Researcher: A loop aspartate stands out at this site, a charged residue amid prolines and tryptophans. The target is a Streptomyces protein containing a DNA primase/polymerase bifunctional N-terminal domain, and the binder is a nanobody, numbered sequentially along its chain.

Target: MSIWAPAGSGTRGAGDGRGTSGGGRDAGGRGPGGPGRRPGREPRAGEPTGPGIQWLASAGTYPRALLALWEADPEAPAALPCGSVFDVVSVVSVFGRQMLDQLWAEGPGSGPVACHRGRTLVFAAPGTAARLPALLGWEEWGQSVPPLLCHGPGDAITVPPVSPADAGTPGSRWLLAPDARHPWLPGPEVLLWACVRAARAAASPEARGSIFLHADQGANVYDVSRRR

Starting nanobody: EVQLVESGGGVVQPGRSLRLSCAASGFTFSSYGMHWVRQAPGKGLEWIGNILRDGMVFYNPSLKSLVTISRDDSTNTLYLQMNSLRAEDTAIYYCARRHARPVSTSEEGYYEYWGKGTLVTVSS

Predicted complex (target, then binder):
Amino acid sequence: MSIWAPAGSGTRGAGDGRGTSGGGRDAGGRGPGGPGRRPGREPRAGEPTGPGIQWLASAGTYPRALLALWEADPEAPAALPCGSVFDVVSVVSVFGRQMLDQLWAEGPGSGPVACHRGRTLVFAAPGTAARLPALLGWEEWGQSVPPLLCHGPGDAITVPPVSPADAGTPGSRWLLAPDARHPWLPGPEVLLWACVRAARAAASPEARGSIFLHADQGANVYDVSRRR
Amino acid sequence: EVQLVESGGGVVQPGRSLRLSCAASGFTFSSYGMHWVRQAPGKGLEWIGNILRDGMVFYNPSLKSLVTISRDDSTNTLYLQMNSLRAEDTAIYYCARRHARPVSTSEEGYYEYWGKGTLVTVSS
Repeated sequence: MSIWAPAGSGTRGAGDGRGTSGGGRDAGGRGPGGPGRRPGREPRAGEPTGPGIQWLASAGTYPRALLALWEADPEAPAALPCGSVFDVVSVVSVFGRQMLDQLWAEGPGSGPVACHRGRTLVFAAPGTAARLPALLGWEEWGQSVPPLLCHGPGDAITVPPVSPADAGTPGSRWLLAPDARHPWLPGPEVLLWACVRAARAAASPEARGSIFLHADQGANVYDVSRRR
Repeated sequence: EVQLVESGGGVVQPGRSLRLSCAASGFTFSSYGMHWVRQAPGKGLEWIGNILRDGMVFYNPSLKSLVTISRDDSTNTLYLQMNSLRAEDTAIYYCARRHARPVSTSEEGYYEYWGKGTLVTVSS
């Protein structure tokens, strides 16, 4: 199973059967993985697509029942087990935003990302939750990383609804919603890199006081007792 | 305009090595991380690895022992060294530059710019 393959699957879907759309695009070409034809209607921003919903449901014990539940009530949250299809790394959102900035500005990117109750939930390759904390223990900047909640086998997380209401469920939404049956998921080395880079960026003289002071005041009032 | 041009593909015997190149133009190459991806016949895209602008490399764990990614910023060239090639490594190999911001989690929407690819055929 490759780190880019969907969790629990050794292969990507055959989704790269899309043809290149016509010319008129910017240089660099449109390889098989470029944007393909889309249905006539796009999901709203922050909503999983049909294939993304299927991916989420595949983590559940009863995927068809979960799909039926979401068809009937798209605003329902759901608890999904970790460890088989994905792991989840949870961190206070101010730090999580720095991690995402590093991943997308300079790193290999991310898979799906959610926000839940002041925490950023970074979906990761299975096995990440078991490895990431130990890897951080070997890093010079590891002690500057806020406590992570690393969810793997035996854990569950609450995912945002597949179709959030207006105003949204309080503090629960997709920042980058799944839109593929087999999304790319970062492994522990990628997330270690992002944590260390985020910690170093937060320690810069320009950012040091404002980021951690706001995170502690806004995010830690009740989460301090849940450190890992 | 951004252009990525792969080269170095061809027919090669199992067990041999091959080095692919990707010539980049139209952007400041040294400021971007670059990816190698491949597509075997009848299969989806498979990520090989990514090299950051500072030279750090992340590999697909299933390929890590077989490949080495490097870059030469003075010639705007990305390289993929492949060793101990097998028939299952037969694929079109692409270099790609990812979107600067997240727009998709699908592999087909993950990369903003692609080369045309270079075909590697491993045949006994």

How do they meet?

Modeller: All structures and outcomes here come from prediction; none is measured. The binder's CDR3 hydrogen-bonds to that aspartate, D179, through S104, T105 and S106. Binder R98 reaches the target backbone around W104 and G107, while F58 in CDR2 lies against target P108, E189, V190 and W193.

Researcher: What does Y110->M in CDR3 do?

Modeller: Predicted affinity is much higher, and this becomes the parent sequence. Tyrosine touches target W104, G109 and W184 and hydrogen-bonds to the backbone of P108 and S110. Methionine keeps only W184. Those losses don't explain the gain, though a flexible side chain may let the binder settle better as it shifts.

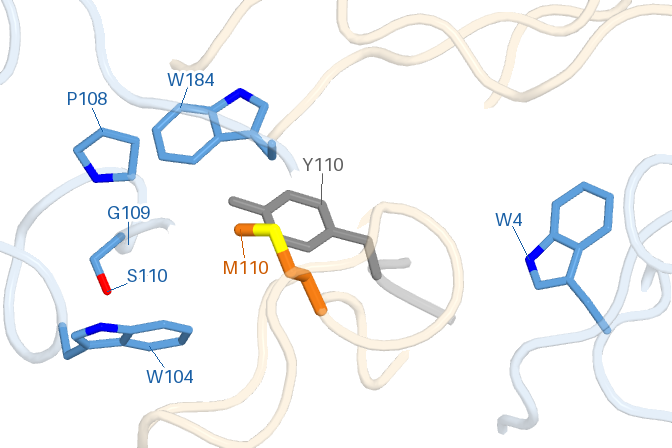
Y110->M, with the old side chain gray, the new one orange, and target residues including W104 and W184 blue. Only one of the repeated predictions is pictured each time, with dashes for its possible hydrogen bonds; only those that persist from model to model count as bonds in the text.

Researcher: And N50->L in CDR2 with E112->Y in CDR3?

Modeller: The modelled interface deteriorates sharply. In the parent sequence, N50 rests on target P108 and E112 has no consistent partner. The design has no reliable placement on the target, and the pair cannot show which edit is responsible.

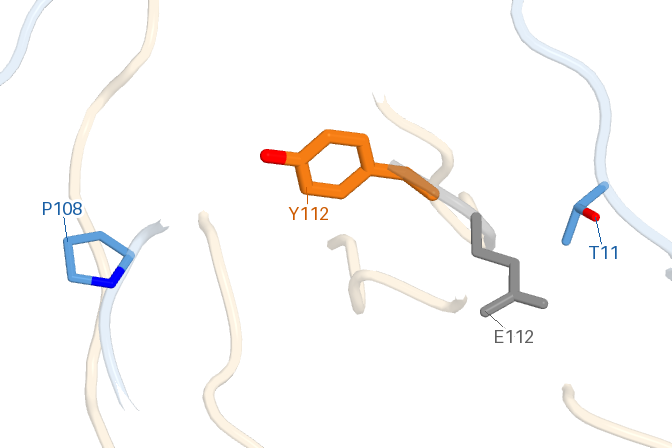
E112->Y, overlaid on the earlier pose, with target T11 and P108.

Researcher: What about T105->I in CDR3?

Modeller: It is a far poorer predicted binder. Isoleucine keeps threonine's packing against target G111, P112 and L176 and adds A177 and P178, but the hydrogen bonds to D179 and W184 disappear. Binder R98 also loses its packing against target P108 and G109. Extra hydrophobic surface apparently cannot replace the hydroxyl.

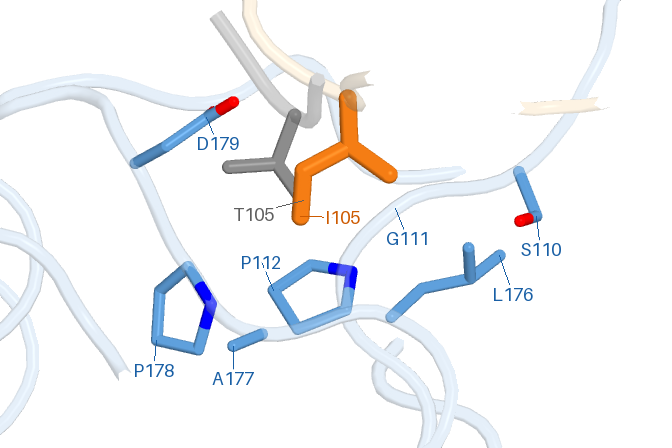
T105->I among target G111, P112, L176 and D179.

Researcher: How does T105->S compare?

Modeller: Predicted affinity is lower than for the parent sequence. Serine retains a hydroxyl and still bonds to target D179 and W184, but loses the L176 contact and the bond to D179's backbone. Threonine's methyl probably both fills space and orients the hydroxyl.

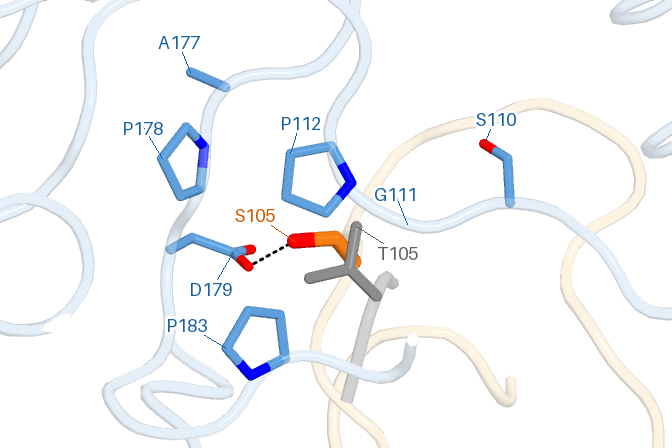
T105->S with target G111, P112 and D179.

Researcher: What happens with Y111->F in CDR3?

Modeller: The modelled interface improves, and the edit joins the parent sequence. Neither ring makes lasting contact with the target. The binder shifts and its S106 loses a backbone bond to target D179, so the contacts leave the gain unexplained.

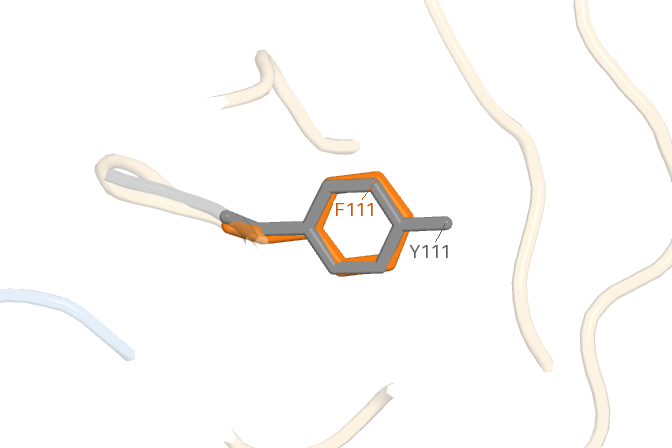
Y111->F, with no target residue near enough to draw.

Researcher: And S104->F, in the same loop?

Modeller: This is predicted to destabilize the complex greatly. Serine hydrogen-bonds to target D179, whereas phenylalanine meets target R41 and P43 in a different binding arrangement. A bulky ring with no hydroxyl seems ill suited beside the aspartate.

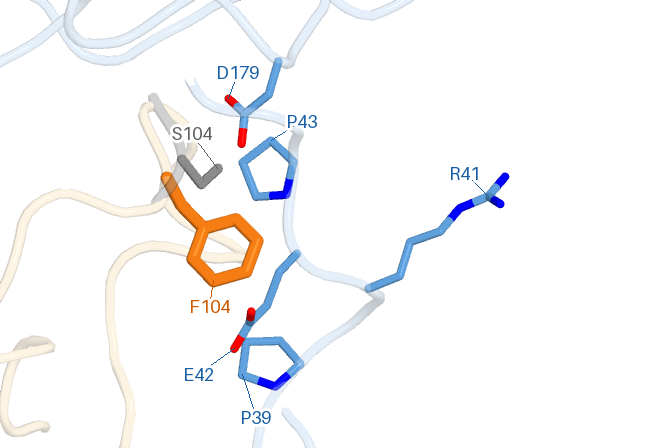
S104->F, with the old binder overlaid on the new pose, and target R41, P43 and D179.

Researcher: What does E112->Y do alone?

Modeller: It is expected to reduce affinity greatly. Again no dependable pose emerges, so this edit could account for the earlier paired result, leaving N50->L unresolved. Since E112 has no steady target partner, its role may be indirect, perhaps in shaping CDR3.

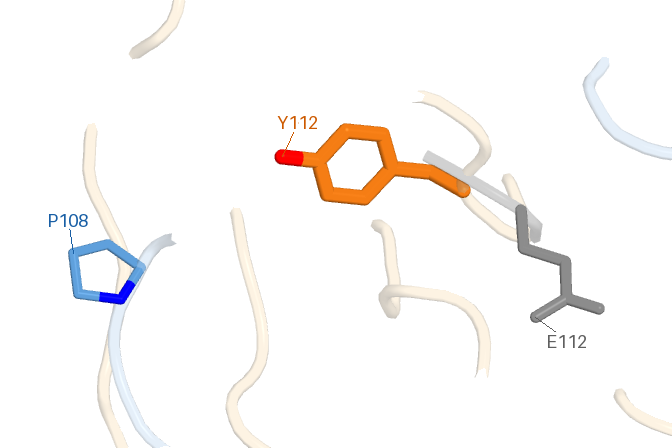
E112->Y, overlaid on the earlier pose, with target P108.

Researcher: How does D54->W in CDR2 fare?

Modeller: The design is a poorer predicted binder. Aspartate forms a salt bridge with target R197, while tryptophan only grazes target E106. The large ring appears to gain too little packing to repay the lost charge pair.

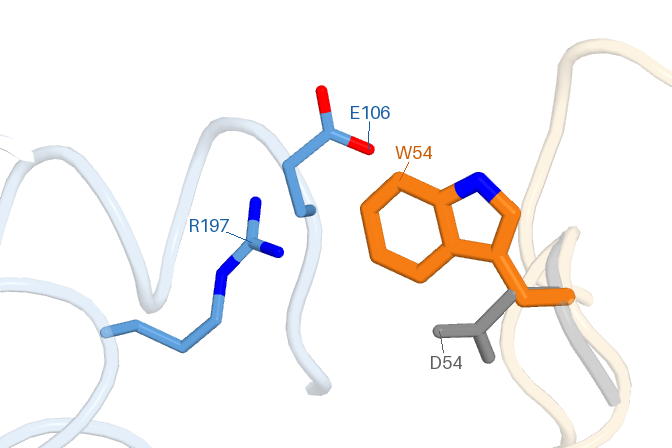
D54->W, with the old binder overlaid on the new pose, and target E106 and R197.

Researcher: What about R53->K in CDR2 with E107->I in CDR3?

Modeller: Together they are expected to enhance affinity, and both enter the parent sequence. Lysine preserves the salt bridge to target E106 and adds packing there. Glutamate only brushes target H182 and W184, whereas isoleucine sits against W184, a reasonable match for an aromatic surface. Binder S106 also regains its bond to target D179. Neither edit can be credited separately.

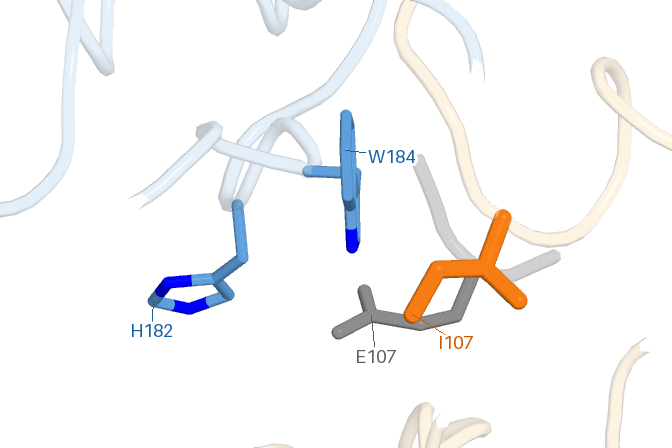
E107->I beside target H182 and W184.

Researcher: And R101->F with S106->L, both in CDR3?

Modeller: Predicted affinity is much lower. Either residue at 101 just skims target W104. Leucine at 106 touches target A180, but the backbone bond to D179 is gone. Binder W47 leaves target W184, binder T105 trades target P178 for P183, and binder P61 picks up target S2. This rearrangement may be the cost, though neither edit is isolated.

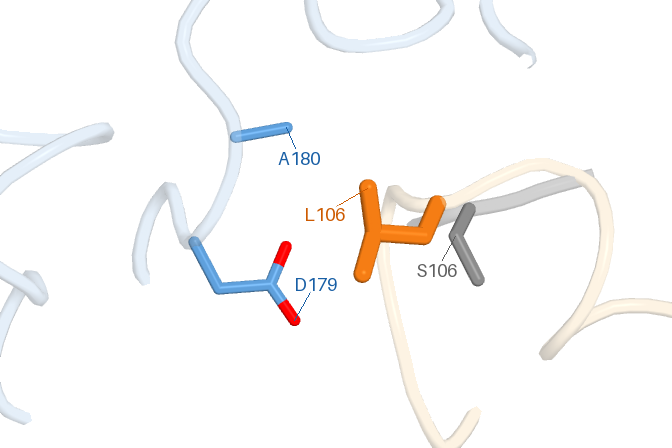
S106->L, with the old binder overlaid on the new pose, and target D179 and A180.

Researcher: What follows from A100->G in CDR3?

Modeller: Predicted affinity is essentially unchanged, so the parent sequence keeps alanine. Both residues make only glancing contact with target W104, suggesting the methyl contributes little.

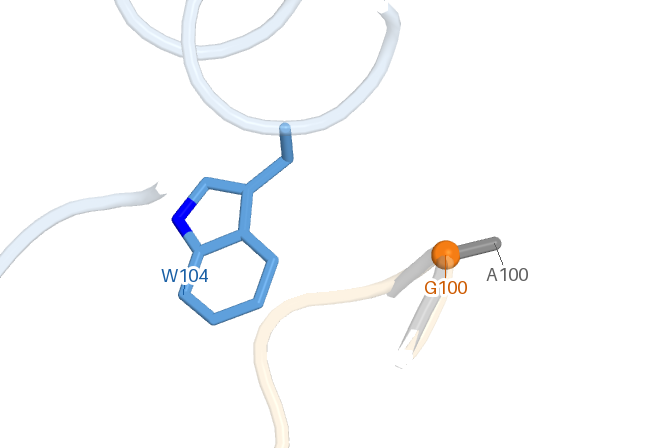
A100->G near target W104.

Researcher: How about T105->S with S106->R?

Modeller: The modelled interface deteriorates severely. Serine at 105 gives up target L176 and P178 and the bond to D179's backbone. Arginine at 106 meets target A180, and that position's backbone bond to D179 is lost. The edits may compound each other by loosening the same target loop.

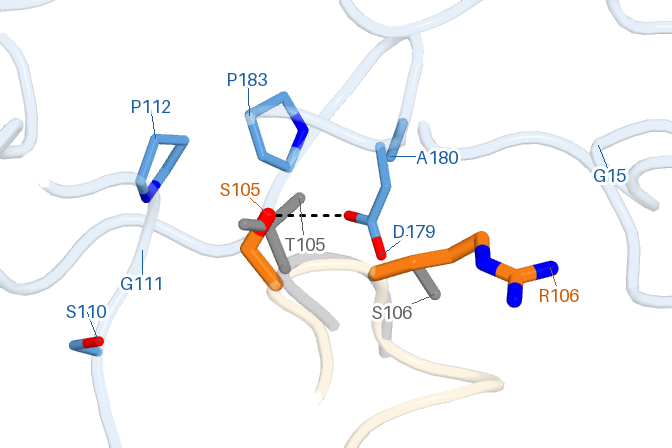
T105->S and S106->R, with the old binder overlaid on the new pose, and target P112, D179 and A180.

Researcher: What does F58->Y in CDR2 do?

Modeller: It makes a far poorer predicted binder. Tyrosine still lies against target E189, V190 and W193 but loses P108. Its hydroxyl may be hard to accommodate in this largely nonpolar patch, displacing the ring.

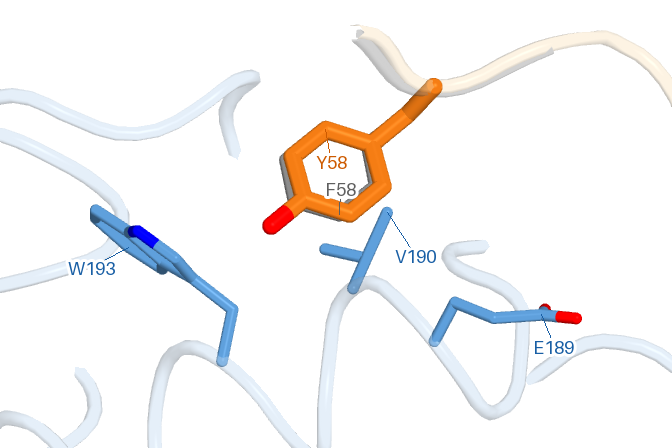
F58->Y, with the old binder overlaid on the new pose, and target E189, V190 and W193.

Researcher: And F58->M with R98->K in CDR3?

Modeller: The pair is predicted to destabilize the complex. Methionine holds target P108, V190 and W193 but not E189. Lysine still bonds to target W104's backbone, yet loses packing there and the bond to G107, plausibly because it lacks arginine's broad, flat donor group. Binder N50 also leaves target P108. Each edit's share is unknown.

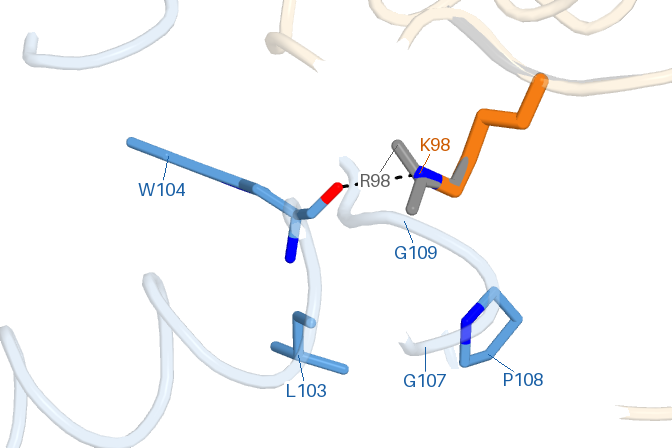
R98->K, with the old binder overlaid on the new pose, and target W104, G107, P108 and G109.

Researcher: What about L52->A in CDR2 with T105->S?

Modeller: These edits are expected to reduce affinity. Leucine covers target G107 and W193, while the shorter alanine merely grazes E106. Serine again loses target L176, P178 and the bond to D179's backbone, and binder P102 leaves target L176. A regained salt bridge from binder D54 to target R197 apparently doesn't compensate. T105->S is unfavorable alone, so the cost of L52->A is uncertain.

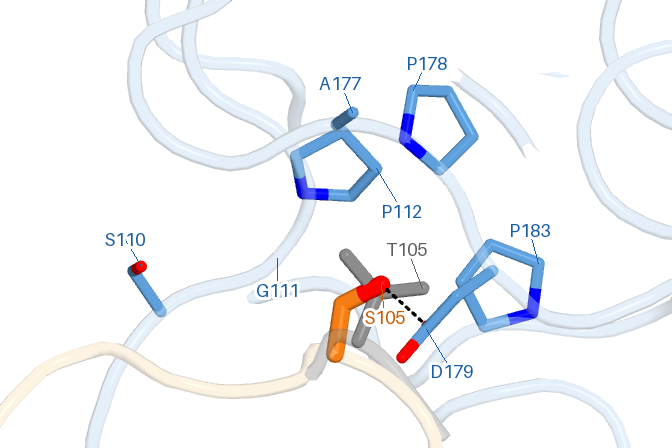
T105->S, with the old binder overlaid on the new pose, and target P112, P178 and D179.

Researcher: Which design ranks highest overall?

Modeller: The one carrying R53->K, E107->I, Y110->M and Y111->F. It is a far better predicted binder than the start, with a confidently modelled interface.

Final nanobody: EVQLVESGGGVVQPGRSLRLSCAASGFTFSSYGMHWVRQAPGKGLEWIGNILKDGMVFYNPSLKSLVTISRDDSTNTLYLQMNSLRAEDTAIYYCARRHARPVSTSIEGMFEYWGKGTLVTVSS

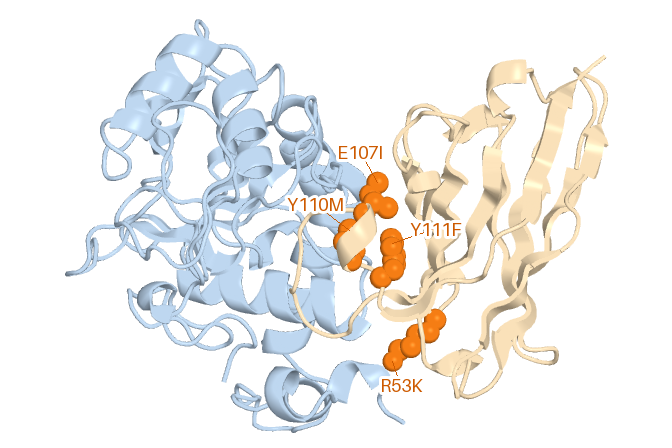
The whole final complex, with the target pale blue, the binder pale orange and side chains that differ from the start as orange spheres.

Researcher: What does this target want from a binder?

Modeller: The predictions favor small polar residues facing target D179: serine at binder 104, probably serine at 106, and threonine at 105, which combines hydrogen bonding with packing. Against target W184 they favor methionine at 110 and, on paired evidence, isoleucine at 107, accompanied by lysine at 53 opposite target E106.

They also favor phenylalanine at binder 58, spanning target P108 and W193. Leucine at 52 adds packing and arginine at 98 bonds to the target backbone, though both are varied only in paired edits. Away from direct contact, phenylalanine at 111 and glutamate at 112 are each preferred to tyrosine. The predictions argue against bulky side chains at binder 104 to 106, a hydroxyl on the ring at 58, and tryptophan in place of aspartate at 54.